The target is a stress-response A/B barrel domain-containing protein from the fungus Clonostachys. Its site is an acidic, mostly helical surface with exposed hydrophobic side chains, bordered by a short stretch of strand.

Target sequence: MSYTHTVSFRFRDGITPDSIKELVDKMLILKETCIHPRTGKPYIHSCSGGRDNSVQGLQKGFTHVFVVGFDTKEDRDYYALEDPVHLEFVNWSDSVAADVYAIDFVDGEFV

The starting binder is a 69-residue, three-helix miniprotein: NLALYRAAGRALYNASRAGSDREFRRYRRLAARAIRRYLRESGKSPSSVSFRILVDTLRQITREYRRQQ

Backbone model:
């Protein structure tokens, strides 16, 4: 079963491109730096993302999205709630983020 | 700051995995206390993303537990 975490960022007014790049770099490195204590190994299956380029303007102020894949619910929950590397990122992100929007799903489960 | 955030996350994680009503209520209380302490001692506003994540997580875990009862 595949668990997918999607997260979009809306940045504070006046945030520089360099600050946005810092968030992007910190987010993308999590795949390599988040280690599960039970295995001693990386547990994030995939991490991709990008800057919004939609033509319809329906993004509601969110400019950057990441899609983070996990093999298990336990790995996703550990990432979200316990992983010190991820939680340090969240705590730091207050310096640049005005809001986040997140939806998680299991592939193929609609009901 | 970070230590308090991690304490809240751990309590939320334990609440999400609770095997009994007693265990759930215990960890929910611990999470609520840790979240309040995080806001009080971090100097962050109630509108901060980190604080809102903790509060919304507590609400979601509570809703999920009640739905399963």
């Amino acid at each position: 079963m595949s668990y997918t975490h999607t997260v979009s960022f809306r940045f504070r007014d006046g945030i520089t491109p360099d600050s946005i790049k810092e968030l992007v770099d910190k987010m993308l490195i999590l795949k390599e730096t988040c280690i599960h204590p039970r295995t001693g190994k990386p547990y994030i299956h995939s991490c991709s993302g990008g800057r919004d380029n939609s033509v319809q303007g329906l993004q509601k102020g969110f400019t950057h999205v990441f899609v983070v894949g996990f093999d298990t619910k336990e790995d996703r929950d550990y990432y979200a709630l316990e992983d010190p590397v991820h939680l340090e990122f969240v705590n730091w992100s207050d310096s640049v983020a005005a809001d986040v929007y997140a939806i998680d799903f299991v592939d193929g489960e609609f009901v | 700051n970070l230590a308090l955030y991690r304490a809240a996350g751990r309590a939320l994680y334990n609440a999400s995995r609770a095997g009994s009503d007693r265990e759930f209520r215990r960890y929910r209380r611990l999470a609520a206390r840790a979240i309040r302490r995080y806001l009080r001692e971090s100097g962050k506003s109630p509108s901060s993303v980190s604080f809102r994540i903790l509060v919304d997580t507590l609400r979601q875990i509570t809703r999920e537990y009640r739905r399963q009862q």

All structures and binding effects here are computed rather than measured, and they may be mistaken.

In what follows, residues numbered 77 and above are the target's, and lower numbers are the binder's unless marked otherwise. Binder helix 1 lies along the helical surface, with L2 against E88, Y5 on L87 and V90, R6 on P84 and L87, R10 paired with E82, and Y13 across D77, L81 and E82. Y38 in helix 2 and K44 in the following loop hydrogen-bond to N91, while K44, V49 and S50 converge on D94. From helix 3, V49, R52 and I53 cover A97 through V100. This is our first baseline, and only an improvement replaces it.

With N1V, the design likely ranks alongside the baseline as a binder. The N-terminal residue only grazes N91 as either asparagine or valine, so there seems little to gain or lose. N1 stays.

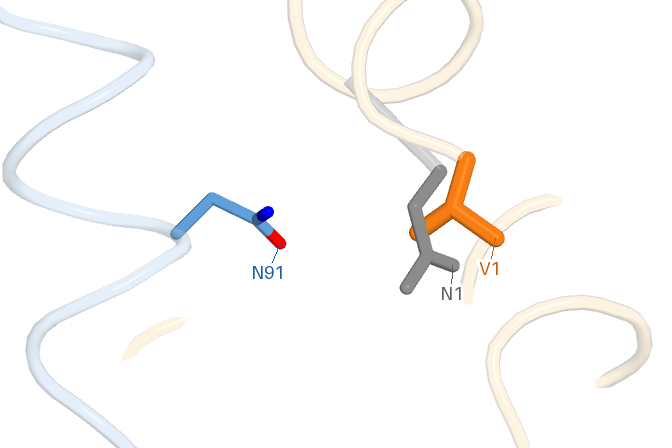
N1V near target N91, with the old side chain gray, the new one orange and target residues blue. In every panel, a dashed line is a polar contact in that particular model; the text follows the consensus of the predictions, so the two can differ.

The double mutant L12W, V49Y has greatly diminished predicted binding. L12 in helix 1 only brushes L81, but V49 fits against A97, D99 and V100 and bonds to D94 through its backbone. The mutant cannot be placed reliably on the target. Crowding by the aromatic rings is plausible, though I cannot say which mutation is responsible.

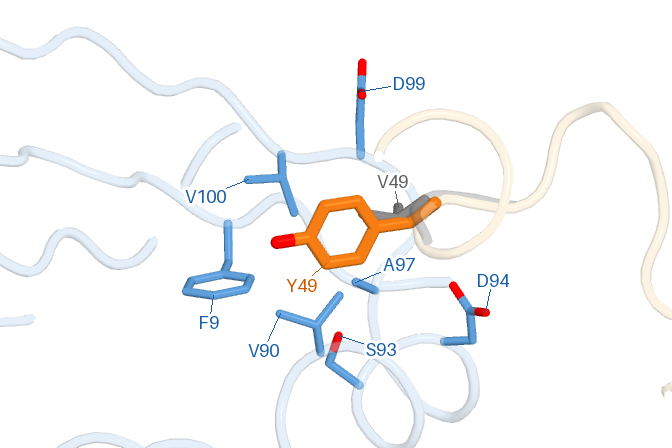
V49Y among target residues including V90, D94, A97, D99 and V100.

Against the baseline, R6K with K44R likely loses on binding. Both mutations conserve charge. K6 still rests on P84 and L87, R44 keeps the bonds to N91 and D94, and R10 even adds packing against E82. The contacts do not explain the loss.

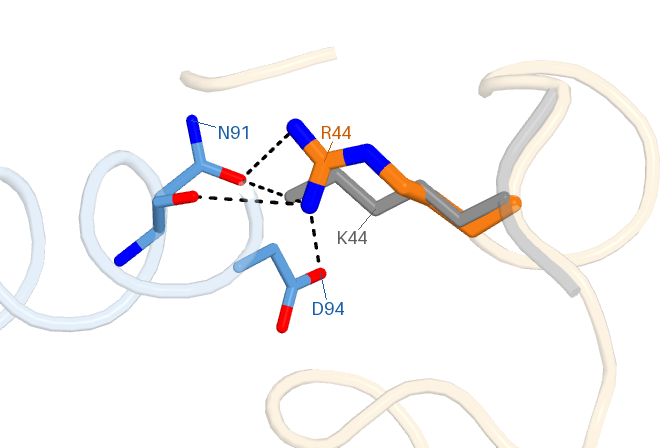
K44R beside target N91 and D94.

Combining G9K and R52N is predicted to hurt binding badly. On helix 1, G9 hardly meets L81, whereas lysine reaches L81, L87 and the A80 backbone. Meanwhile Y13 comes off D77, and the short, neutral N52 gives up both the D99 salt bridge and the hydrogen bond to the A98 backbone. Either bulk under helix 1 or release of the strand could account for the damage.

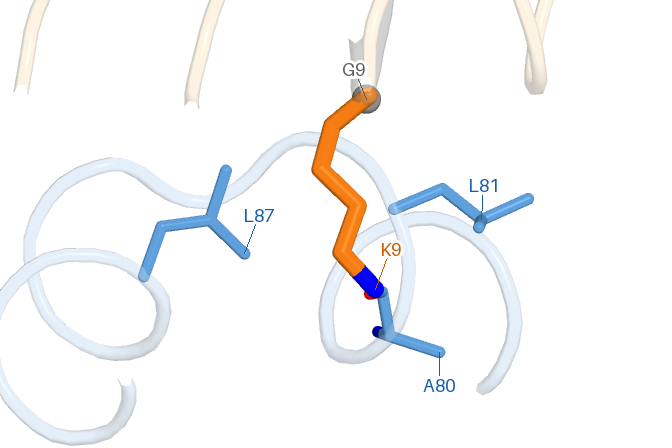
G9K with target A80, L81 and L87.

Given S16L and D21P, predicted binding rises. Serine 16 has no lasting contact, but leucine extends the helix 1 footprint by packing against D77, and R10 now packs on E82 too. Position 21 stays off the target, so any effect of proline is presumably on the shape of helix 2. The credit cannot be divided, and both mutations enter the baseline.

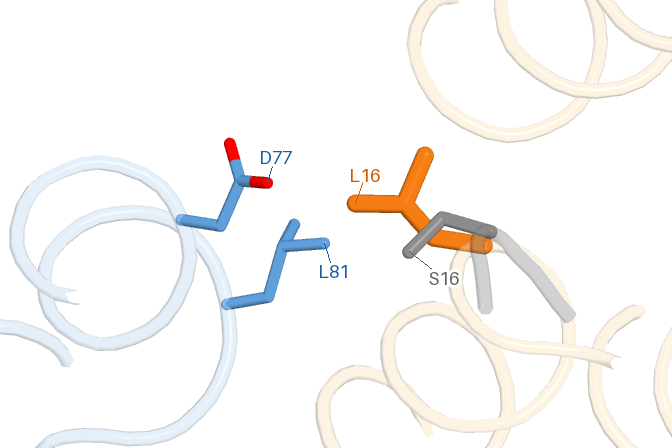
S16L near target D77 and L81.

Under N1D, the computed affinity hardly moves. Aspartate skims N91 just as asparagine does, and a contact between V49 and A98 disappears without evident cost. Again N1 stays.

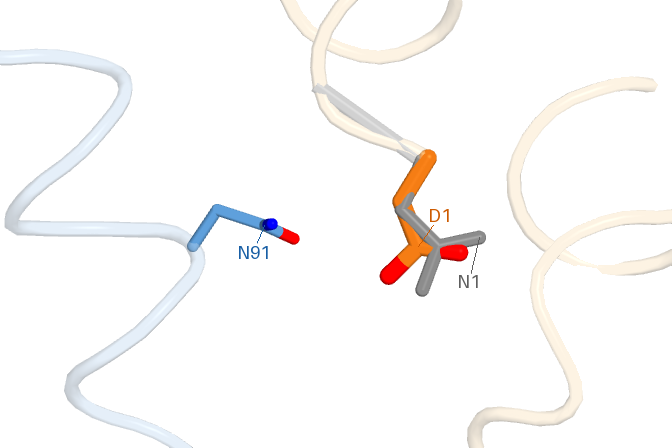
N1D beside target N91.

With R10H, the design likely ranks above the baseline as a binder. This helix 1 position trades its salt bridge to E82 for a hydrogen bond, while still packing on that glutamate. A compact donor may suit the spacing better than a long, flexible cation, even opposite an acid. H10 is carried forward.

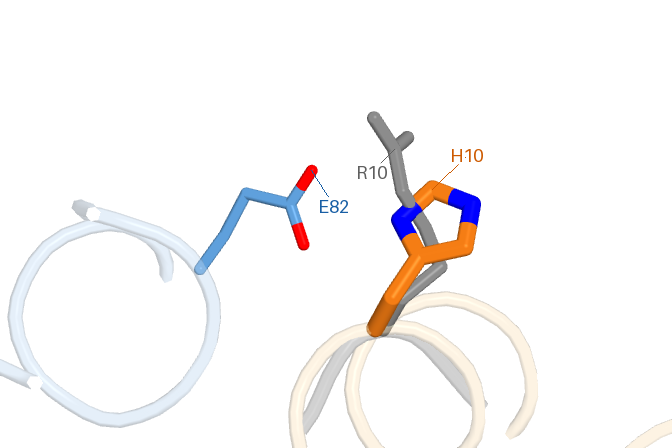
R10H facing target E82.

In the R6L, K44R mutant, predicted binding is preserved. Leucine covers P84 and L87 as arginine does, which suggests that the hydrocarbon part of R6 makes this contact. R44 repeats the lysine's interactions. New packing of Y5 on N91 and L16 on L81 brings no clear benefit, and neither mutation is kept.

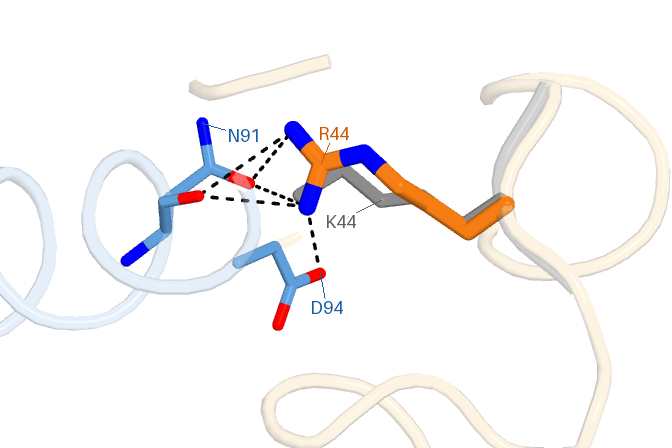
K44R with target N91 and D94.

Against the baseline, G9S likely wins on binding. Where glycine only skirts L81 and E82, serine hydrogen-bonds to the L81 backbone and packs against L87. L2 also gains contact with N91, and T57 with L81. I read this as a small gap filled by a small polar group, where the earlier lysine may have been too large. S9 joins the baseline.

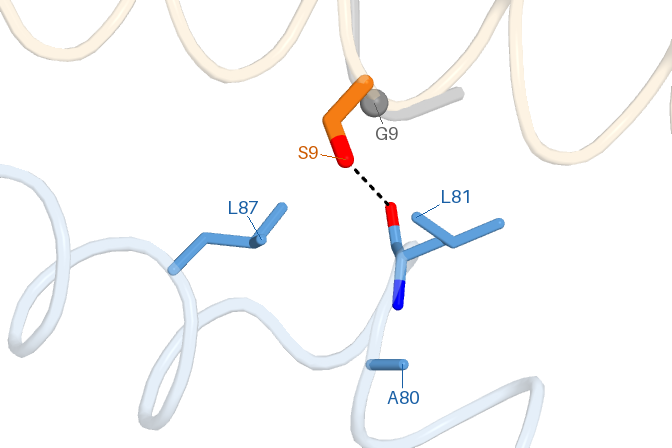
G9S with target A80, L81 and L87.

Together, L2R and R6L are expected to hurt binding. R2 forms a salt bridge with E88 but leaves N91, while L6 stays on L87. The H10 hydrogen bond also moves from the E82 side chain to its backbone. The new ion pair apparently fails to pay for these changes along helix 1.

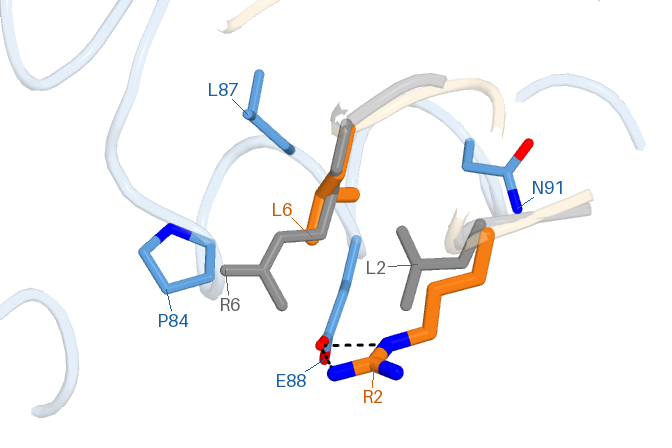
L2R and R6L against target P84, L87, E88 and N91.

Modelled binding, given R6D and L16S, drops. D6 still touches L87 but brings negative charge to an acidic surface, and S16 loses the leucine's packing on D77. L2 also parts from N91, Y13 from Y78, and H10 shifts its bond to the E82 backbone. This fits a useful role for L16 without isolating it.

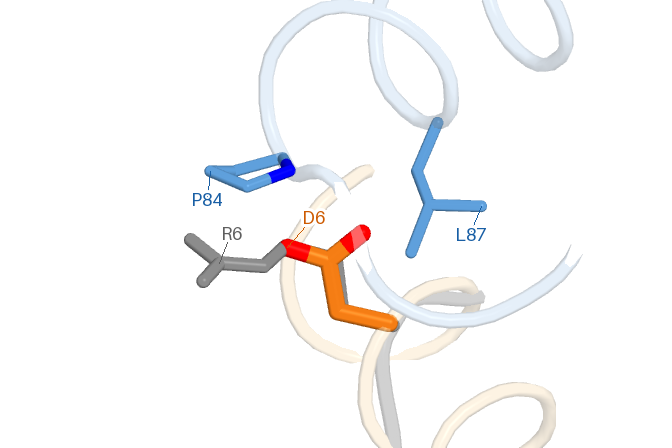
R6D near target P84 and L87.

Under L2K and K44Y, predicted affinity moves downward. Like arginine, K2 pairs with E88 at the expense of N91. Y44 leans on D94 but loses the salt bridge there and both hydrogen bonds to N91. Extra packing by Y5, R6 and L16 seems insufficient compensation.

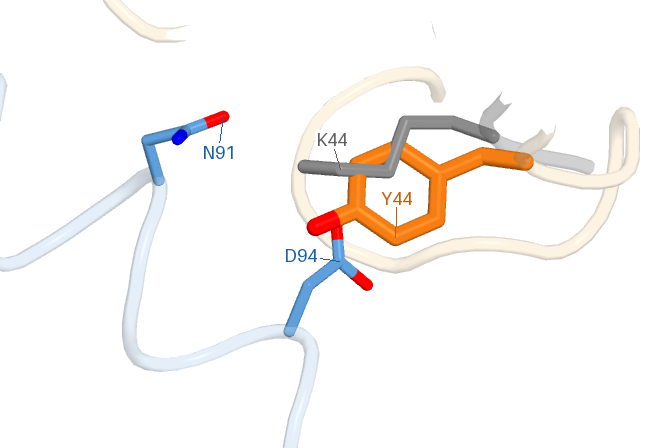
K44Y beside target N91 and D94.

With H10E and T57R, the design likely ranks far below the baseline as a binder. Glutamate replaces a hydrogen bond to E82 with a close approach of two negative charges, and the L2 contact with N91 and the Y13 contact with Y78 both go. Repulsion is the obvious suspect, but the bulkier R57 on helix 3, though still against L81, may share the blame.

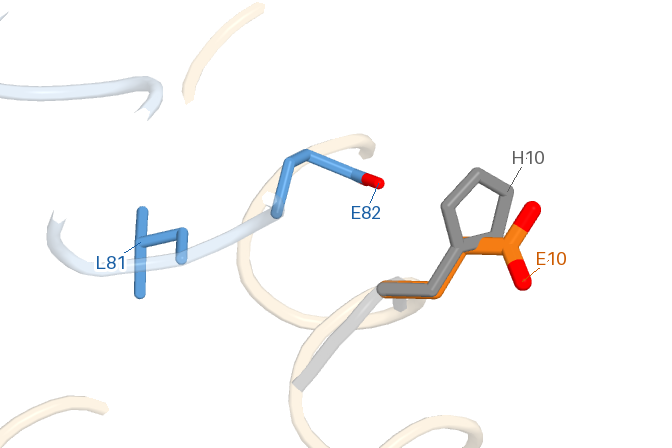
H10E with target L81 and E82.

The R6S, H10Y mutant shows diminished predicted binding. Serine scarcely reaches L87, and tyrosine lies against E82 and L87 without the histidine's hydrogen bond. Farther away, K44 loses its bond to the N91 backbone and T57 leaves L81, so the pair may disturb how the binder sits.

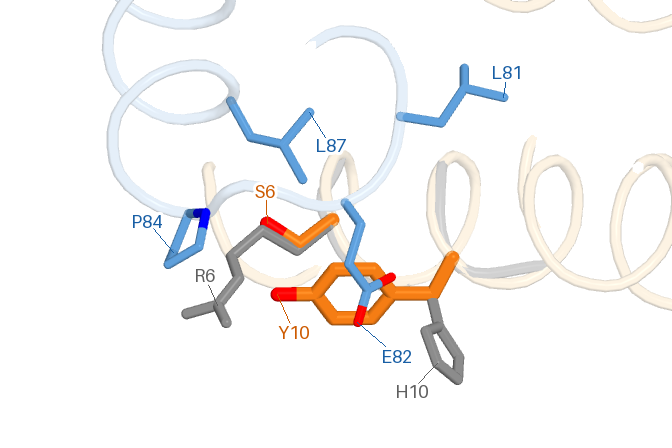
H10Y and R6S with target L81, E82, P84 and L87.

Against the baseline, L16M likely ties on binding. Methionine keeps the D77 contact and adds L81. Either hydrophobic side chain appears adequate at this end of helix 1, and leucine stays.

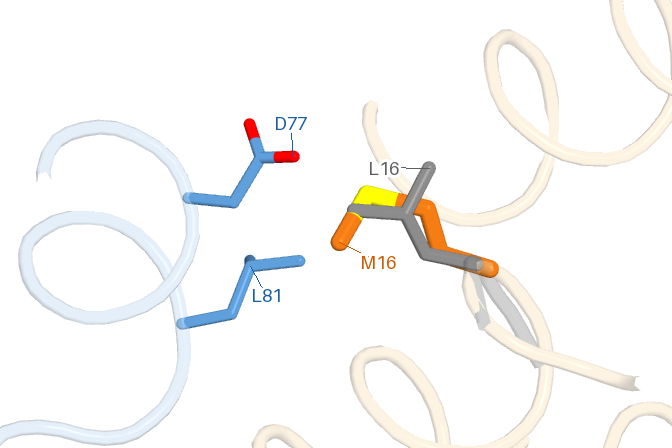
L16M near target D77 and L81.

K44R alone is predicted to be neutral for binding. Arginine supplies the same hydrogen bonds to N91 and salt bridge to D94, while L16 picks up L81. That points toward R6K in the earlier losing pair, although the baseline has since changed. K44 is retained.

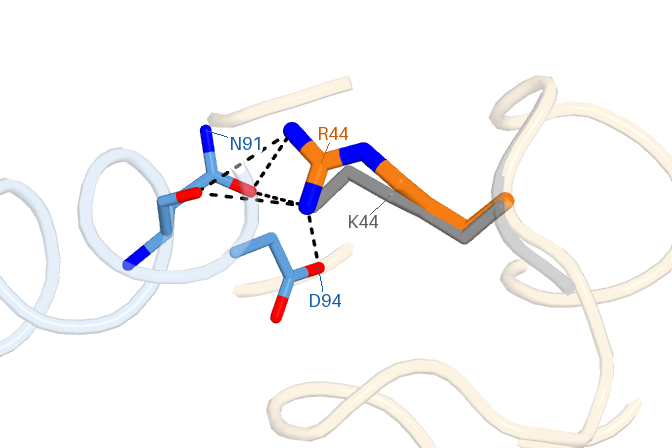
K44R facing target N91 and D94.

Given Q68S, computed binding stays level. Neither residue makes a persistent target contact from the far end of helix 3, and the mutation is not kept.

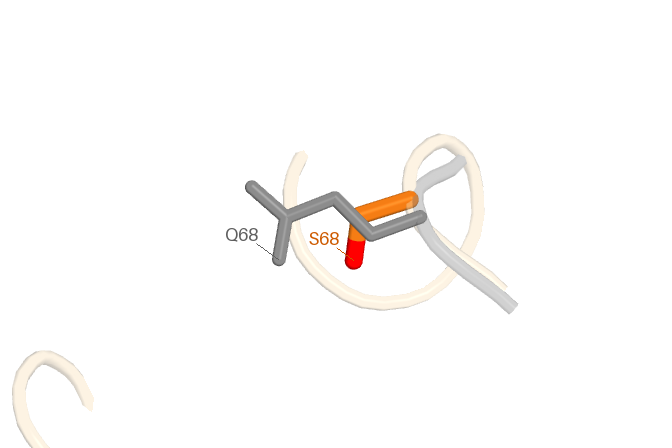
Q68S, with no target residue near enough to draw.

Under R52Y, expected affinity is essentially unchanged. The arginine's D99 salt bridge and A98 backbone bond give way to hydrogen bonds with D99 and the V100 backbone. Unlike asparagine, tyrosine still reaches the strand, so reach and hydrogen bonding may matter more here than charge. R52 remains.

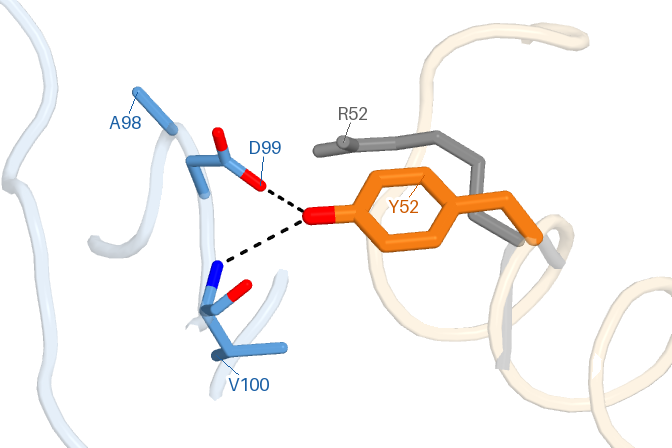
R52Y along target A98, D99 and V100.

With T57L, the design likely ranks below the baseline as a binder. Both side chains pack on L81, so the contacts offer no explanation. Since arginine here also belongs to a losing design, I suspect room is limited.

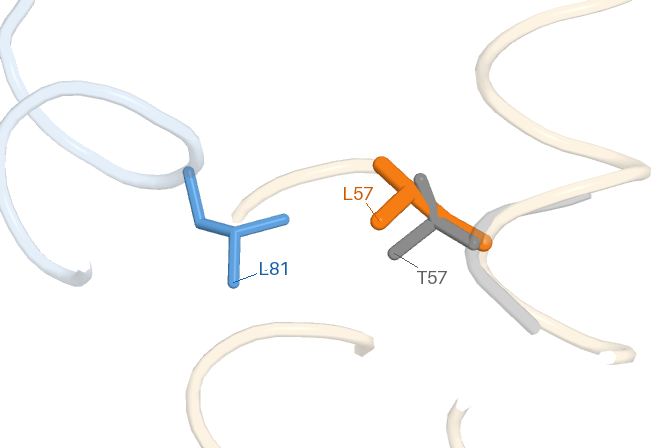
T57L against target L81.

The best design therefore carries G9S, R10H, S16L and D21P. It is predicted to bind far better than the start, and its interface is modelled with confidence.

Final sequence: NLALYRAASHALYNALRAGSPREFRRYRRLAARAIRRYLRESGKSPSSVSFRILVDTLRQITREYRRQQ

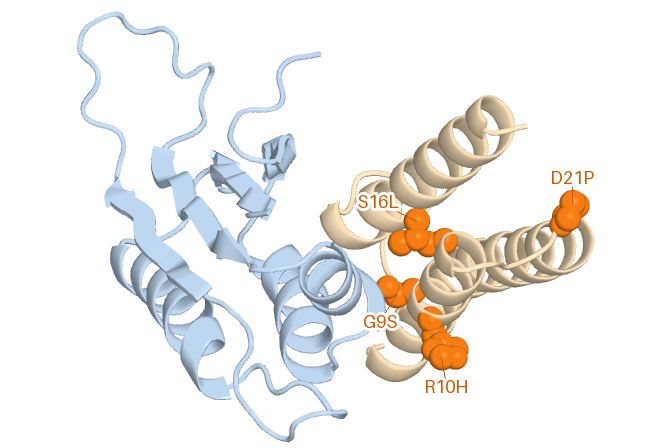
The final complex, with the target pale blue, the binder pale orange and side chains that differ from the start as orange spheres.

Against this target, the predictions favor a closely fitted helix 1, with a small hydrogen-bonding serine at position 9 for the L81 backbone and histidine at 10 for E82. These are the two gains traceable to single mutations. Around them, L2, Y5, R6 and Y13 provide packing, with leucine or methionine at 16 reaching D77. On the other side, they favor lysine or arginine at 44 to bridge N91 and D94, supported by Y38, V49 and S50, and a long hydrogen-bonding residue, arginine or tyrosine, at 52 for the strand. Positions 1 and 68 appear to matter little.

The cautions rest mostly on paired mutations and are less certain. The predictions disfavor acids at 6 and 10, large side chains at 9 and 57, aromatics at 12 and 49 together, and loss of the polar contacts at 44 or 52. Nor does the acidic surface simply reward positive charge, since both designs that trade L2 for a salt bridge to E88 are predicted to bind less well.